Shaping a minibinder against plastocyanin

The binder covered a patch of plastocyanin, a copper-binding electron carrier, here from Paucimonas lemoignei. This surface was built mostly from loops, with nonpolar side chains bordered by charged ones. Every structure and binding outcome below was predicted from a model, and none was measured.

Target sequence: MMALALPGAMGWNAALAESTVHTVVIEGMKFSPDVLEVQVGDTVIWRNKDIVPHNVTAANHAFHSPTISPEGSWKYTARKKGEYDYLCTLHPTMKAKLILR

Starting binder, 92 residues: MNLTREELREVGKKIAKELDKRLKALGIKVSQLLQEEKENMGYTISGKKGGKYAVRIILQYVNGKAKIEVHYRKKDEELEEIVERVIKEVLQ

Folding the sequences together gives this model.
């Protein structure tokens, strides 16, 4: 059993943070949600439910997916705090923001 | 292509109008989405049959250049012929 944080035992619990999985749906030439806030260590899954291939590329190059085929997905584990504007480079008017806090 | 952003927008409107008319008999509902920015534009025309996208036409004006993509969920000669004809007619 993994050790969990308890009140009064704060000194031993720093390494056992739970992470959350978030989903961004790609459909209709949009990212939904188009603004997503996550915590460092969380995972974001982009699921392509469009009939068009897409990708997910941060403007500052912090992340760049391969092409995500229709019905495909891509996972990214968030490591560094910041705000990341991203787009599909195949369709650059498809834009969104990922906020890591 | 050598279309301006304004010309491409008008091409998109004409394609959407014509496909809305011609695809009804195939049970396909047409919708459109305009994504406009300071310098770039995306104009998407989509056809749904039975709640599933059957075709997507993407007009893009990016970095001063216009381009058109067409994507189908599956091979469909009748649909493809209609879409190709409409695009050709509007671009004439």
């Amino acid at each position: 059993m993994m050790a969990l944080a308890l009140p009064g035992a704060m000194g031993w619990n720093a390494a056992l943070a739970e992470s959350t999985v978030h989903t961004v749906v790609i459909e209709g030439m949009k990212f939904s949600p188009d603004v997503l806030e996550v915590q460092v260590g969380d995972t974001v899954i982009w699921r392509n439910k469009d009939i068009v291939p897409h990708n997910v590329t941060a403007a500052n190059h912090a992340f760049h997916s391969p092409t995500i085929s229709p019905e495909g997905s891509w996972k990214y584990t968030a490591r560094k705090k910041g705000e990341y504007d991203y787009l599909c480079t195949l369709h650059p008017t498809m834009k969104a923001k990922l906020i890591l806090r | 292509m050598n279309l301006t952003r304004e010309e491409l927008r008008e091409v998109g409107k004409k394609i959407a109008k014509e496909l809305d008319k011609r695809l009804k008999a195939l049970g396909i509902k047409v919708s459109q989405l305009l994504q406009e920015e300071k310098e770039n534009m995306g104009y998407t025309i989509s056809g749904k049959k039975g709640g599933k996208y059957a075709v997507r036409i993407i007009l893009q004006y990016v970095n001063g250049k216009a381009k058109i993509e067409v994507h189908y969920r599956k091979k469909d000669e009748e649909l493809e012929e209609i879409v190709e004809r409409v695009i050709k007619e509007v671009l004439q």

Each trial mutated the working design, which began as this binder and changed only when a variant was predicted to surpass it.

The first trial combined L33M, on the binder's first strand against target K30, with R73Y, in a loop against target I51. The variant's predicted affinity was far lower than the working design's. Methionine still met K30, but tyrosine only grazed I51, and binder Q60 lost its hydrogen bond to the target's L90 backbone. Either mutation could have been responsible.

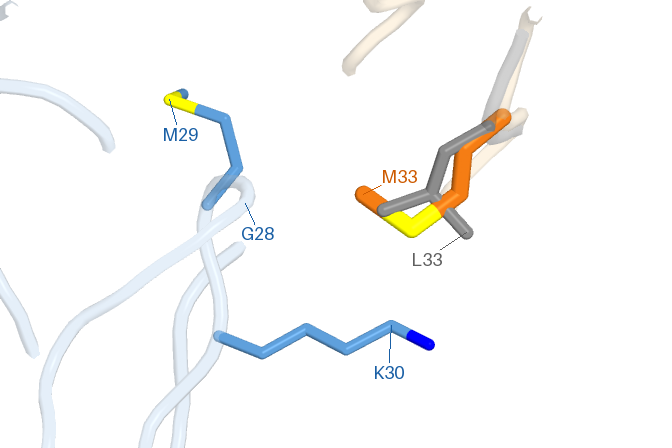
L33M near target G28, M29 and K30, with the old side chain gray, the new one orange and target residues blue. Each close-up shows one of several predicted models, with close polar atoms joined by dashes; some don't hold up in repeat predictions, and the text doesn't count them.

Next came E37Q and I58M. The loop glutamate had touched target T93 and formed a salt bridge with K95, while the third-strand isoleucine lay against target M29, V52 and H91. As modeled, the pair appeared to impair binding severely. Glutamine bonded to the T93 backbone but had no charge to offer K95, and methionine lost H91. Binder Q60 and E69 also lost their hydrogen bonds, suggesting a wider disturbance.

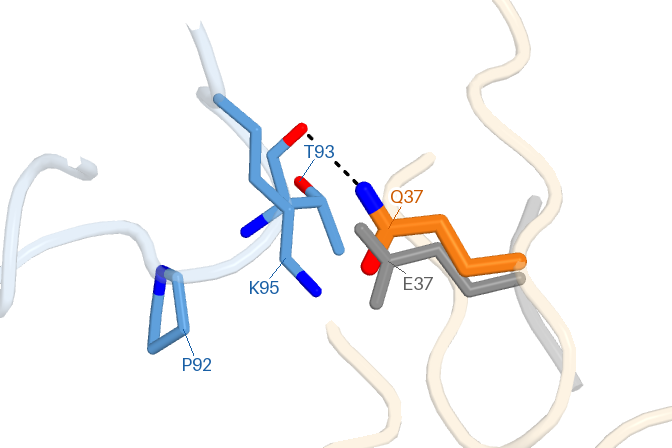
E37Q near target P92, T93 and K95.

G42M added a side chain on the second strand, where glycine had scarcely reached target T93. Seemingly, predicted affinity was about the same as the working design's. Methionine reached target M29, H91 and T93, but binder L33 and Q35 lost their contacts, perhaps canceling the gain.

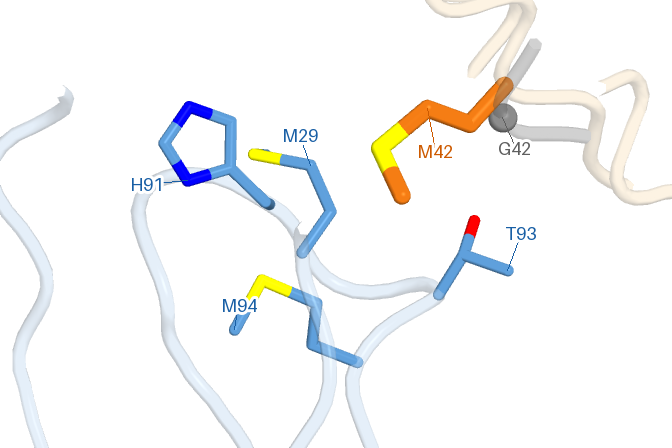
G42M near target M29, H91, T93 and M94.

Q35N shortened a first-strand residue that hydrogen-bonded to the target's M29 backbone, and N40D charged a loop residue at the fringe of target T93. This variant had lower predicted affinity. N35 bonded to the T93 backbone instead, while D40 remained marginal. Shorter reach or the new charge could have explained the decline.

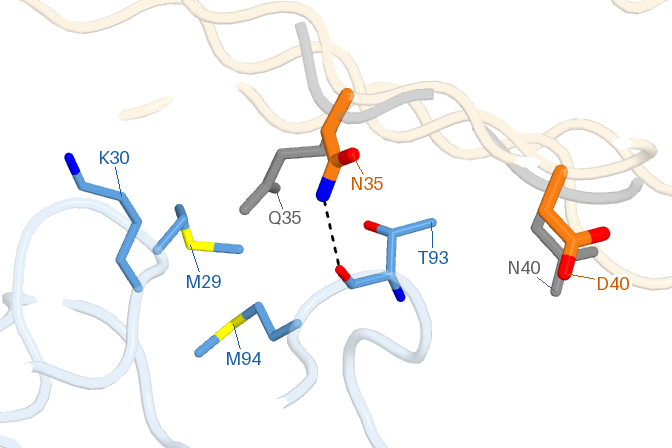
Q35N and N40D near target M29, K30, T93 and M94.

L33W enlarged the leucine beside target K30, and E69H replaced the fourth-strand glutamate that hydrogen-bonded to target H91. Together they appeared to weaken modeled binding greatly. No reliable bound arrangement emerged, so contacts could not explain the result.

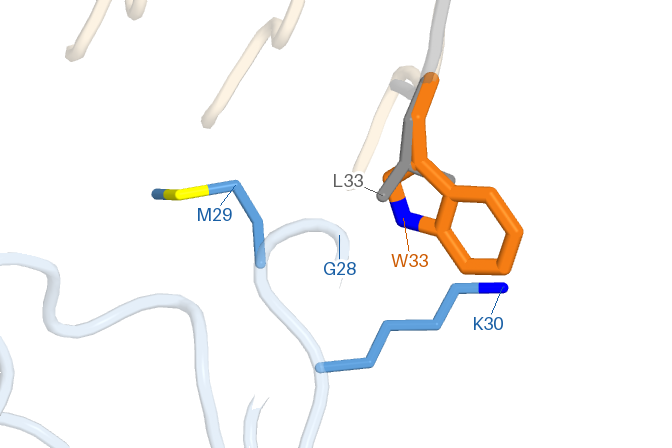
L33W near target G28, M29 and K30, with the variant laid onto the earlier design's pose.

E69Q removed the charge from that same partner of target H91. Predicted affinity seemed essentially unchanged. Glutamine made no lasting contact, while binder Q35 gained a hydrogen bond to target T93. The bond to H91 was apparently dispensable, or its loss was offset.

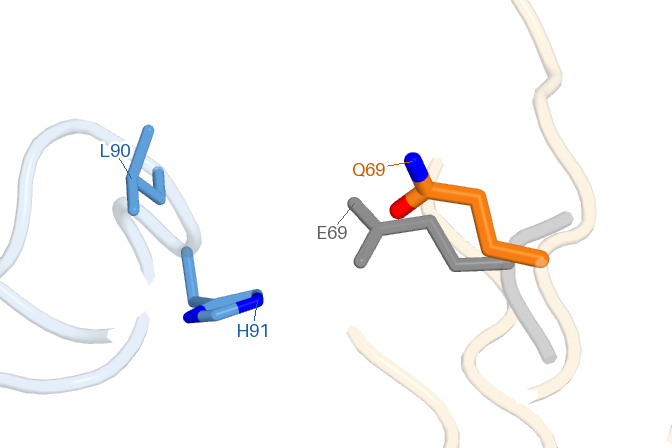
E69Q near target L90 and H91.

Y53R replaced a third-strand tyrosine resting against target I51. The variant's computed affinity was similar to the working design's. Arginine kept that contact, and both it and binder R56 formed salt bridges with target E27. Such pairs may earn little at an exposed edge, where water competes for the charges.

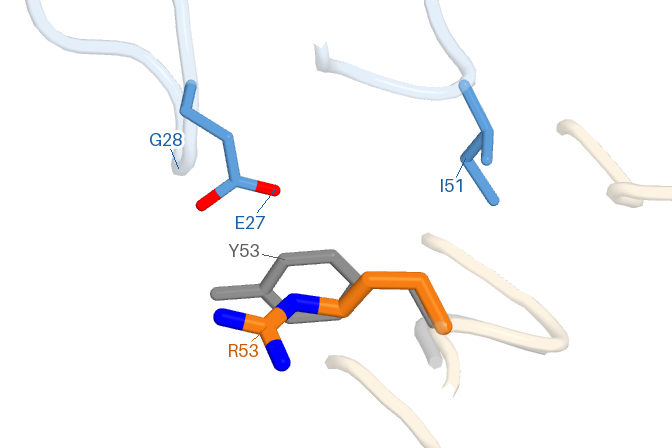
Y53R near target E27, G28 and I51.

Q60N shortened the third-strand glutamine that bonded to the target's L90 backbone and leaned on H91. In the model, this appeared to impair binding. Asparagine only brushed those residues, suggesting that the same amide, one carbon shorter, could not span the gap.

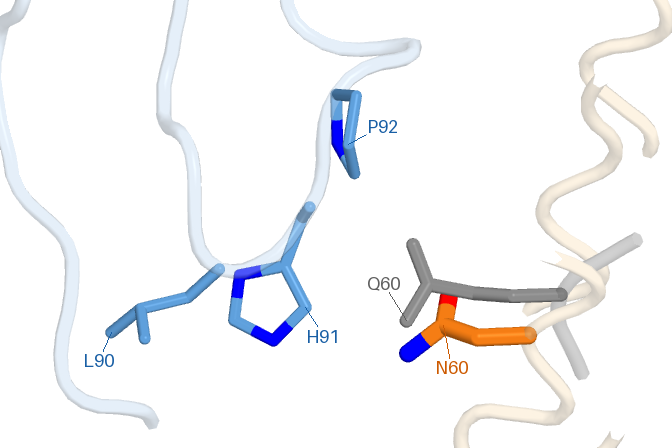
Q60N near target L90, H91 and P92.

Y72H and R73N altered the fourth strand and adjoining loop, where tyrosine had skimmed target I51 and arginine had rested on it. Seemingly, predicted affinity stayed about level. Neither replacement held a contact, so these positions probably contributed little. Binder Q60 also lost its backbone bond while Q35 gained a bond to target T93, a reminder that one lost contact need not decide an outcome.

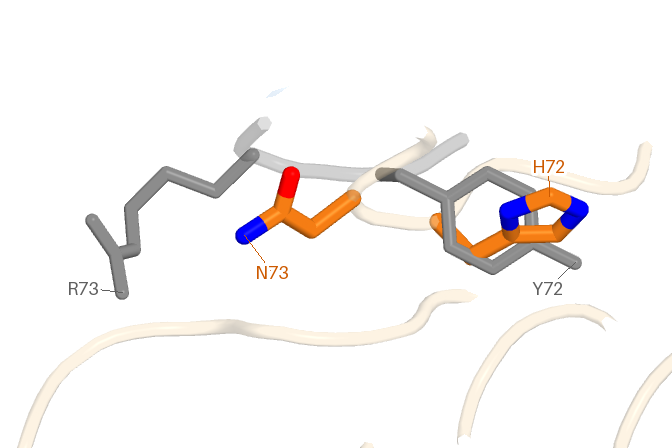
Y72H and R73N, with the old binder laid onto the new pose and no target residue close enough to draw.

E37D shortened the salt-bridge partner of target K95, and G42M again replaced the glycine near target T93. This variant had higher predicted affinity and became the working design. Aspartate kept the salt bridge, while methionine nestled against target M29, H91, T93 and M94. Since G42M alone had been neutral, the shorter acid may have helped methionine settle, although E37D was never tested by itself.

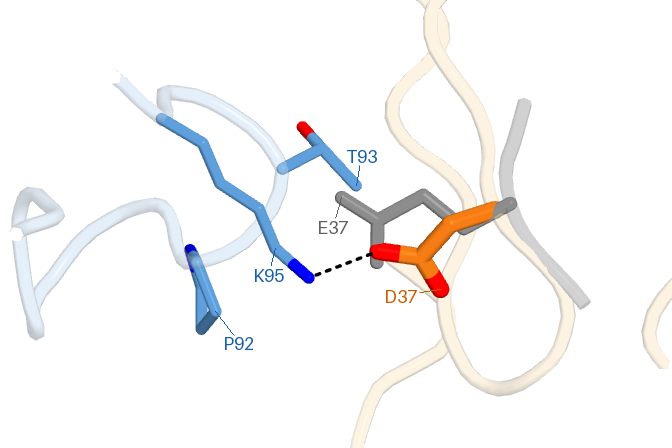
E37D near target P92, T93 and K95.

M42Q made that new methionine polar, and R56H replaced a third-strand arginine that lay across target M29, I51 and V52 and paired with D50. The combination appeared to leave modeled binding unaffected. Glutamine retained only H91, while histidine kept the nonpolar contacts without the salt bridge. A loss at one position might have masked a gain at the other.

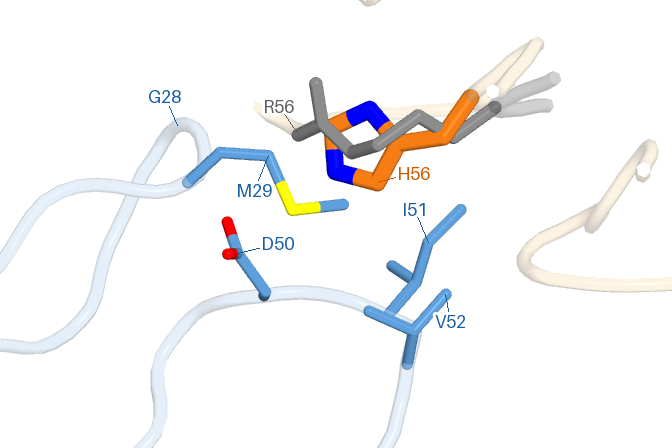
R56H near target G28, M29, D50, I51 and V52.

R56M changed the same arginine alone, removing the charge that paired with target D50. Predicted affinity seemed higher, and the mutation was carried forward. Methionine lay against target M29, D50, I51 and V52, and binder Y53 gained a contact with E27 and a hydrogen bond to the G28 backbone. This largely nonpolar patch probably suited an uncharged chain that cost less to remove from water.

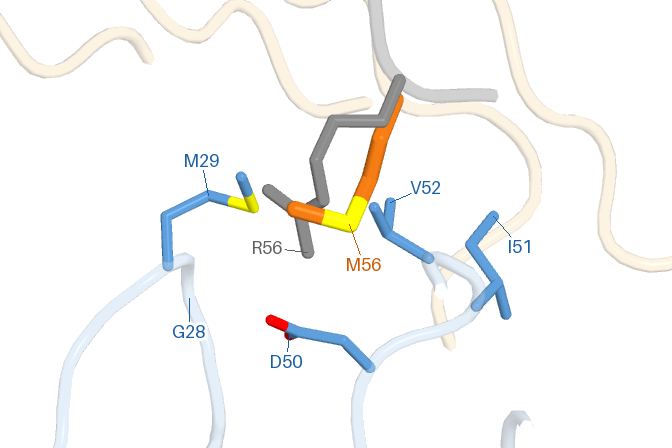
R56M near target G28, M29, D50, I51 and V52.

N40V replaced the loop asparagine hovering near target P92 and T93. The variant's predicted affinity was far below the working design's. Valine made closer contact with T93, but binder Y53 lost target E27 and Q60 lost H91. Asparagine may have supported a loop shape that branched valine disfavored, though the contacts did not establish this.

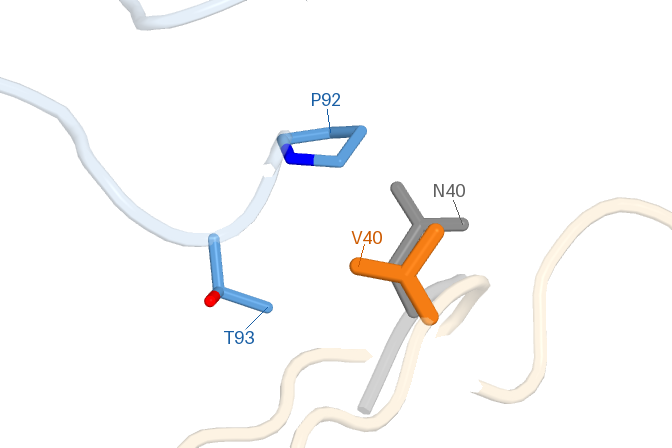
N40V near target P92 and T93.

Y53R was tried again, now that the tyrosine touched target E27 and I51 and bonded to the G28 backbone. It appeared to leave modeled binding about the same. Arginine traded those contacts for a salt bridge with E27, apparently an even exchange.

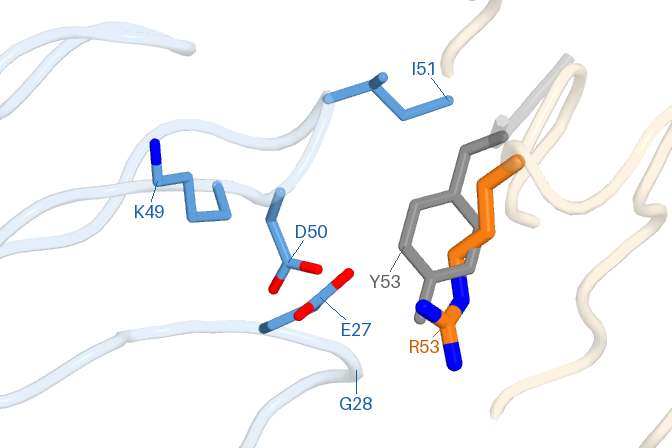
Y53R near target E27, G28, K49, D50 and I51.

I58M, this time alone, replaced an isoleucine whose remaining partner was target M29. Seemingly, predicted affinity fell steeply. Methionine added target V52, but binder M56 lost V52, M42 lost M94, and Q60 lost its backbone bond. The longer chain likely displaced its neighbors, which would also fit the earlier variant containing I58M.

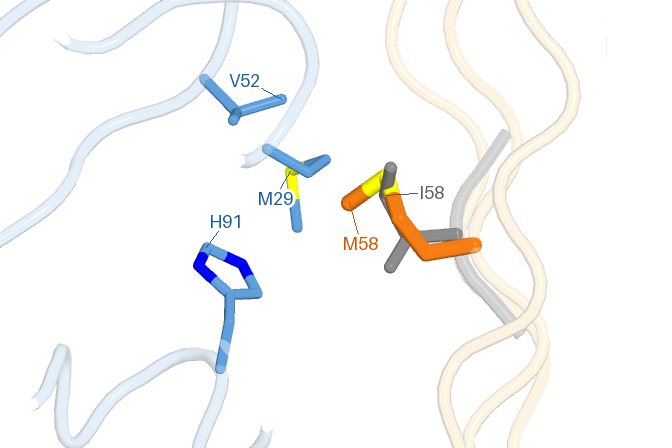
I58M near target M29, V52 and H91.

M56Q replaced the methionine spanning target M29, D50, I51 and V52, while E69M replaced the hydrogen-bond partner of target H91. This variant had lower computed affinity. Glutamine bonded to D50 and the I51 backbone but left M29, and M69 found no stable partner. New hydrogen bonds may have been poor compensation for nonpolar contact, but the mutations' effects could not be separated.

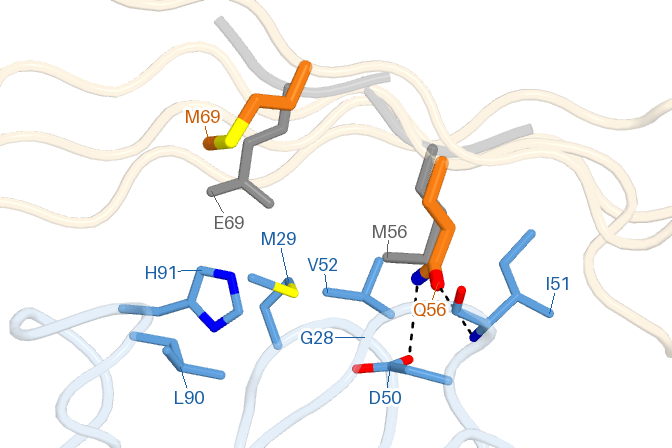
M56Q and M69's substitution, E69M, near target M29, D50, I51, V52, L90 and H91.

Y53D put an acid in place of the tyrosine contacting target E27, G28 and I51. Modeled binding appeared unaffected. Aspartate still touched I51 and sat near the like-charged D50. Tolerance of either charge suggested an exposed, undemanding position.

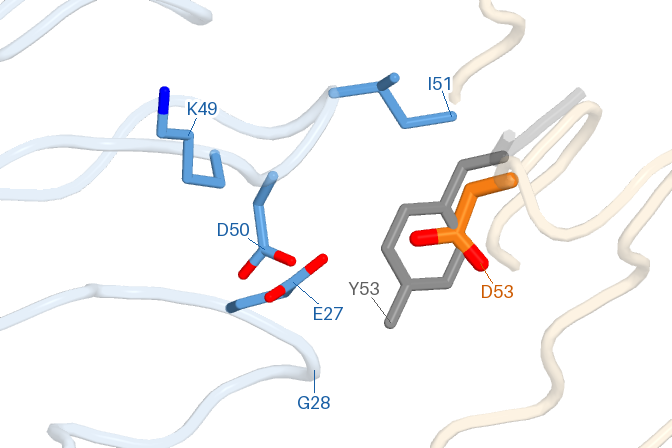
Y53D near target E27, G28, K49, D50 and I51.

Q60W put a bulky ring in place of the glutamine contacting target L90 and H91. Predicted affinity seemed far lower than the working design's. Tryptophan held no consistent contact, and binder M42, V62 and E69 lost their contacts with target M94, P92 and H91, respectively. Together with Q60N, this suggested a site that required a close match in size and reach.

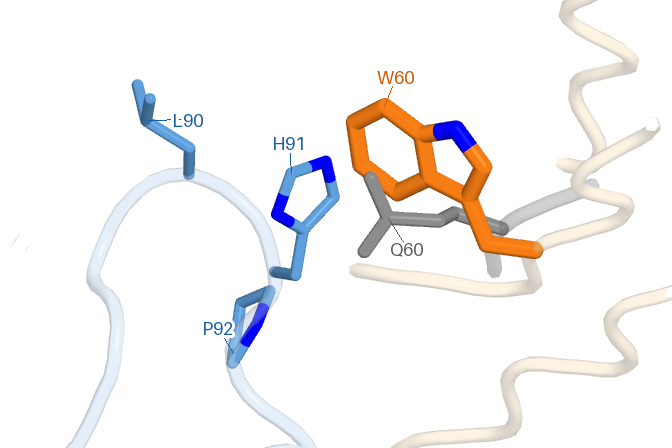
Q60W near target L90, H91 and P92.

The best design overall carried E37D, G42M and R56M. Its predicted binding was far better than the starting binder's, and its interface was modeled with confidence.

Final binder: MNLTREELREVGKKIAKELDKRLKALGIKVSQLLQEDKENMMYTISGKKGGKYAVMIILQYVNGKAKIEVHYRKKDEELEEIVERVIKEVLQ

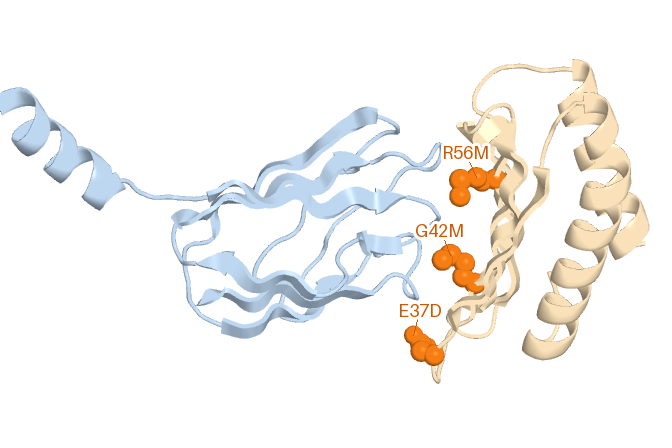
The final complex, with the target pale blue, the binder pale orange and side chains that differ from the start as orange spheres.

The predictions favored nonpolar cover over target M29, I51, V52 and the stretch from H91 to M94. Methionine at binder position 56 supplied part of it, as did methionine at 42 when paired with aspartate at 37, which faced target K95. Between the methionines, position 58 favored isoleucine, and nearby position 60 favored a glutamine able to reach the target's L90 backbone. Binder L33, Q35, T44, V62 and H71 completed the interface but were never varied alone. Positions 53, 72 and 73 accepted some polar replacements, as did 69 with glutamine. The predictions argued against lengthening 58, shortening or enlarging 60, and placing valine at 40, and they gave no reward for extra salt bridges to target E27.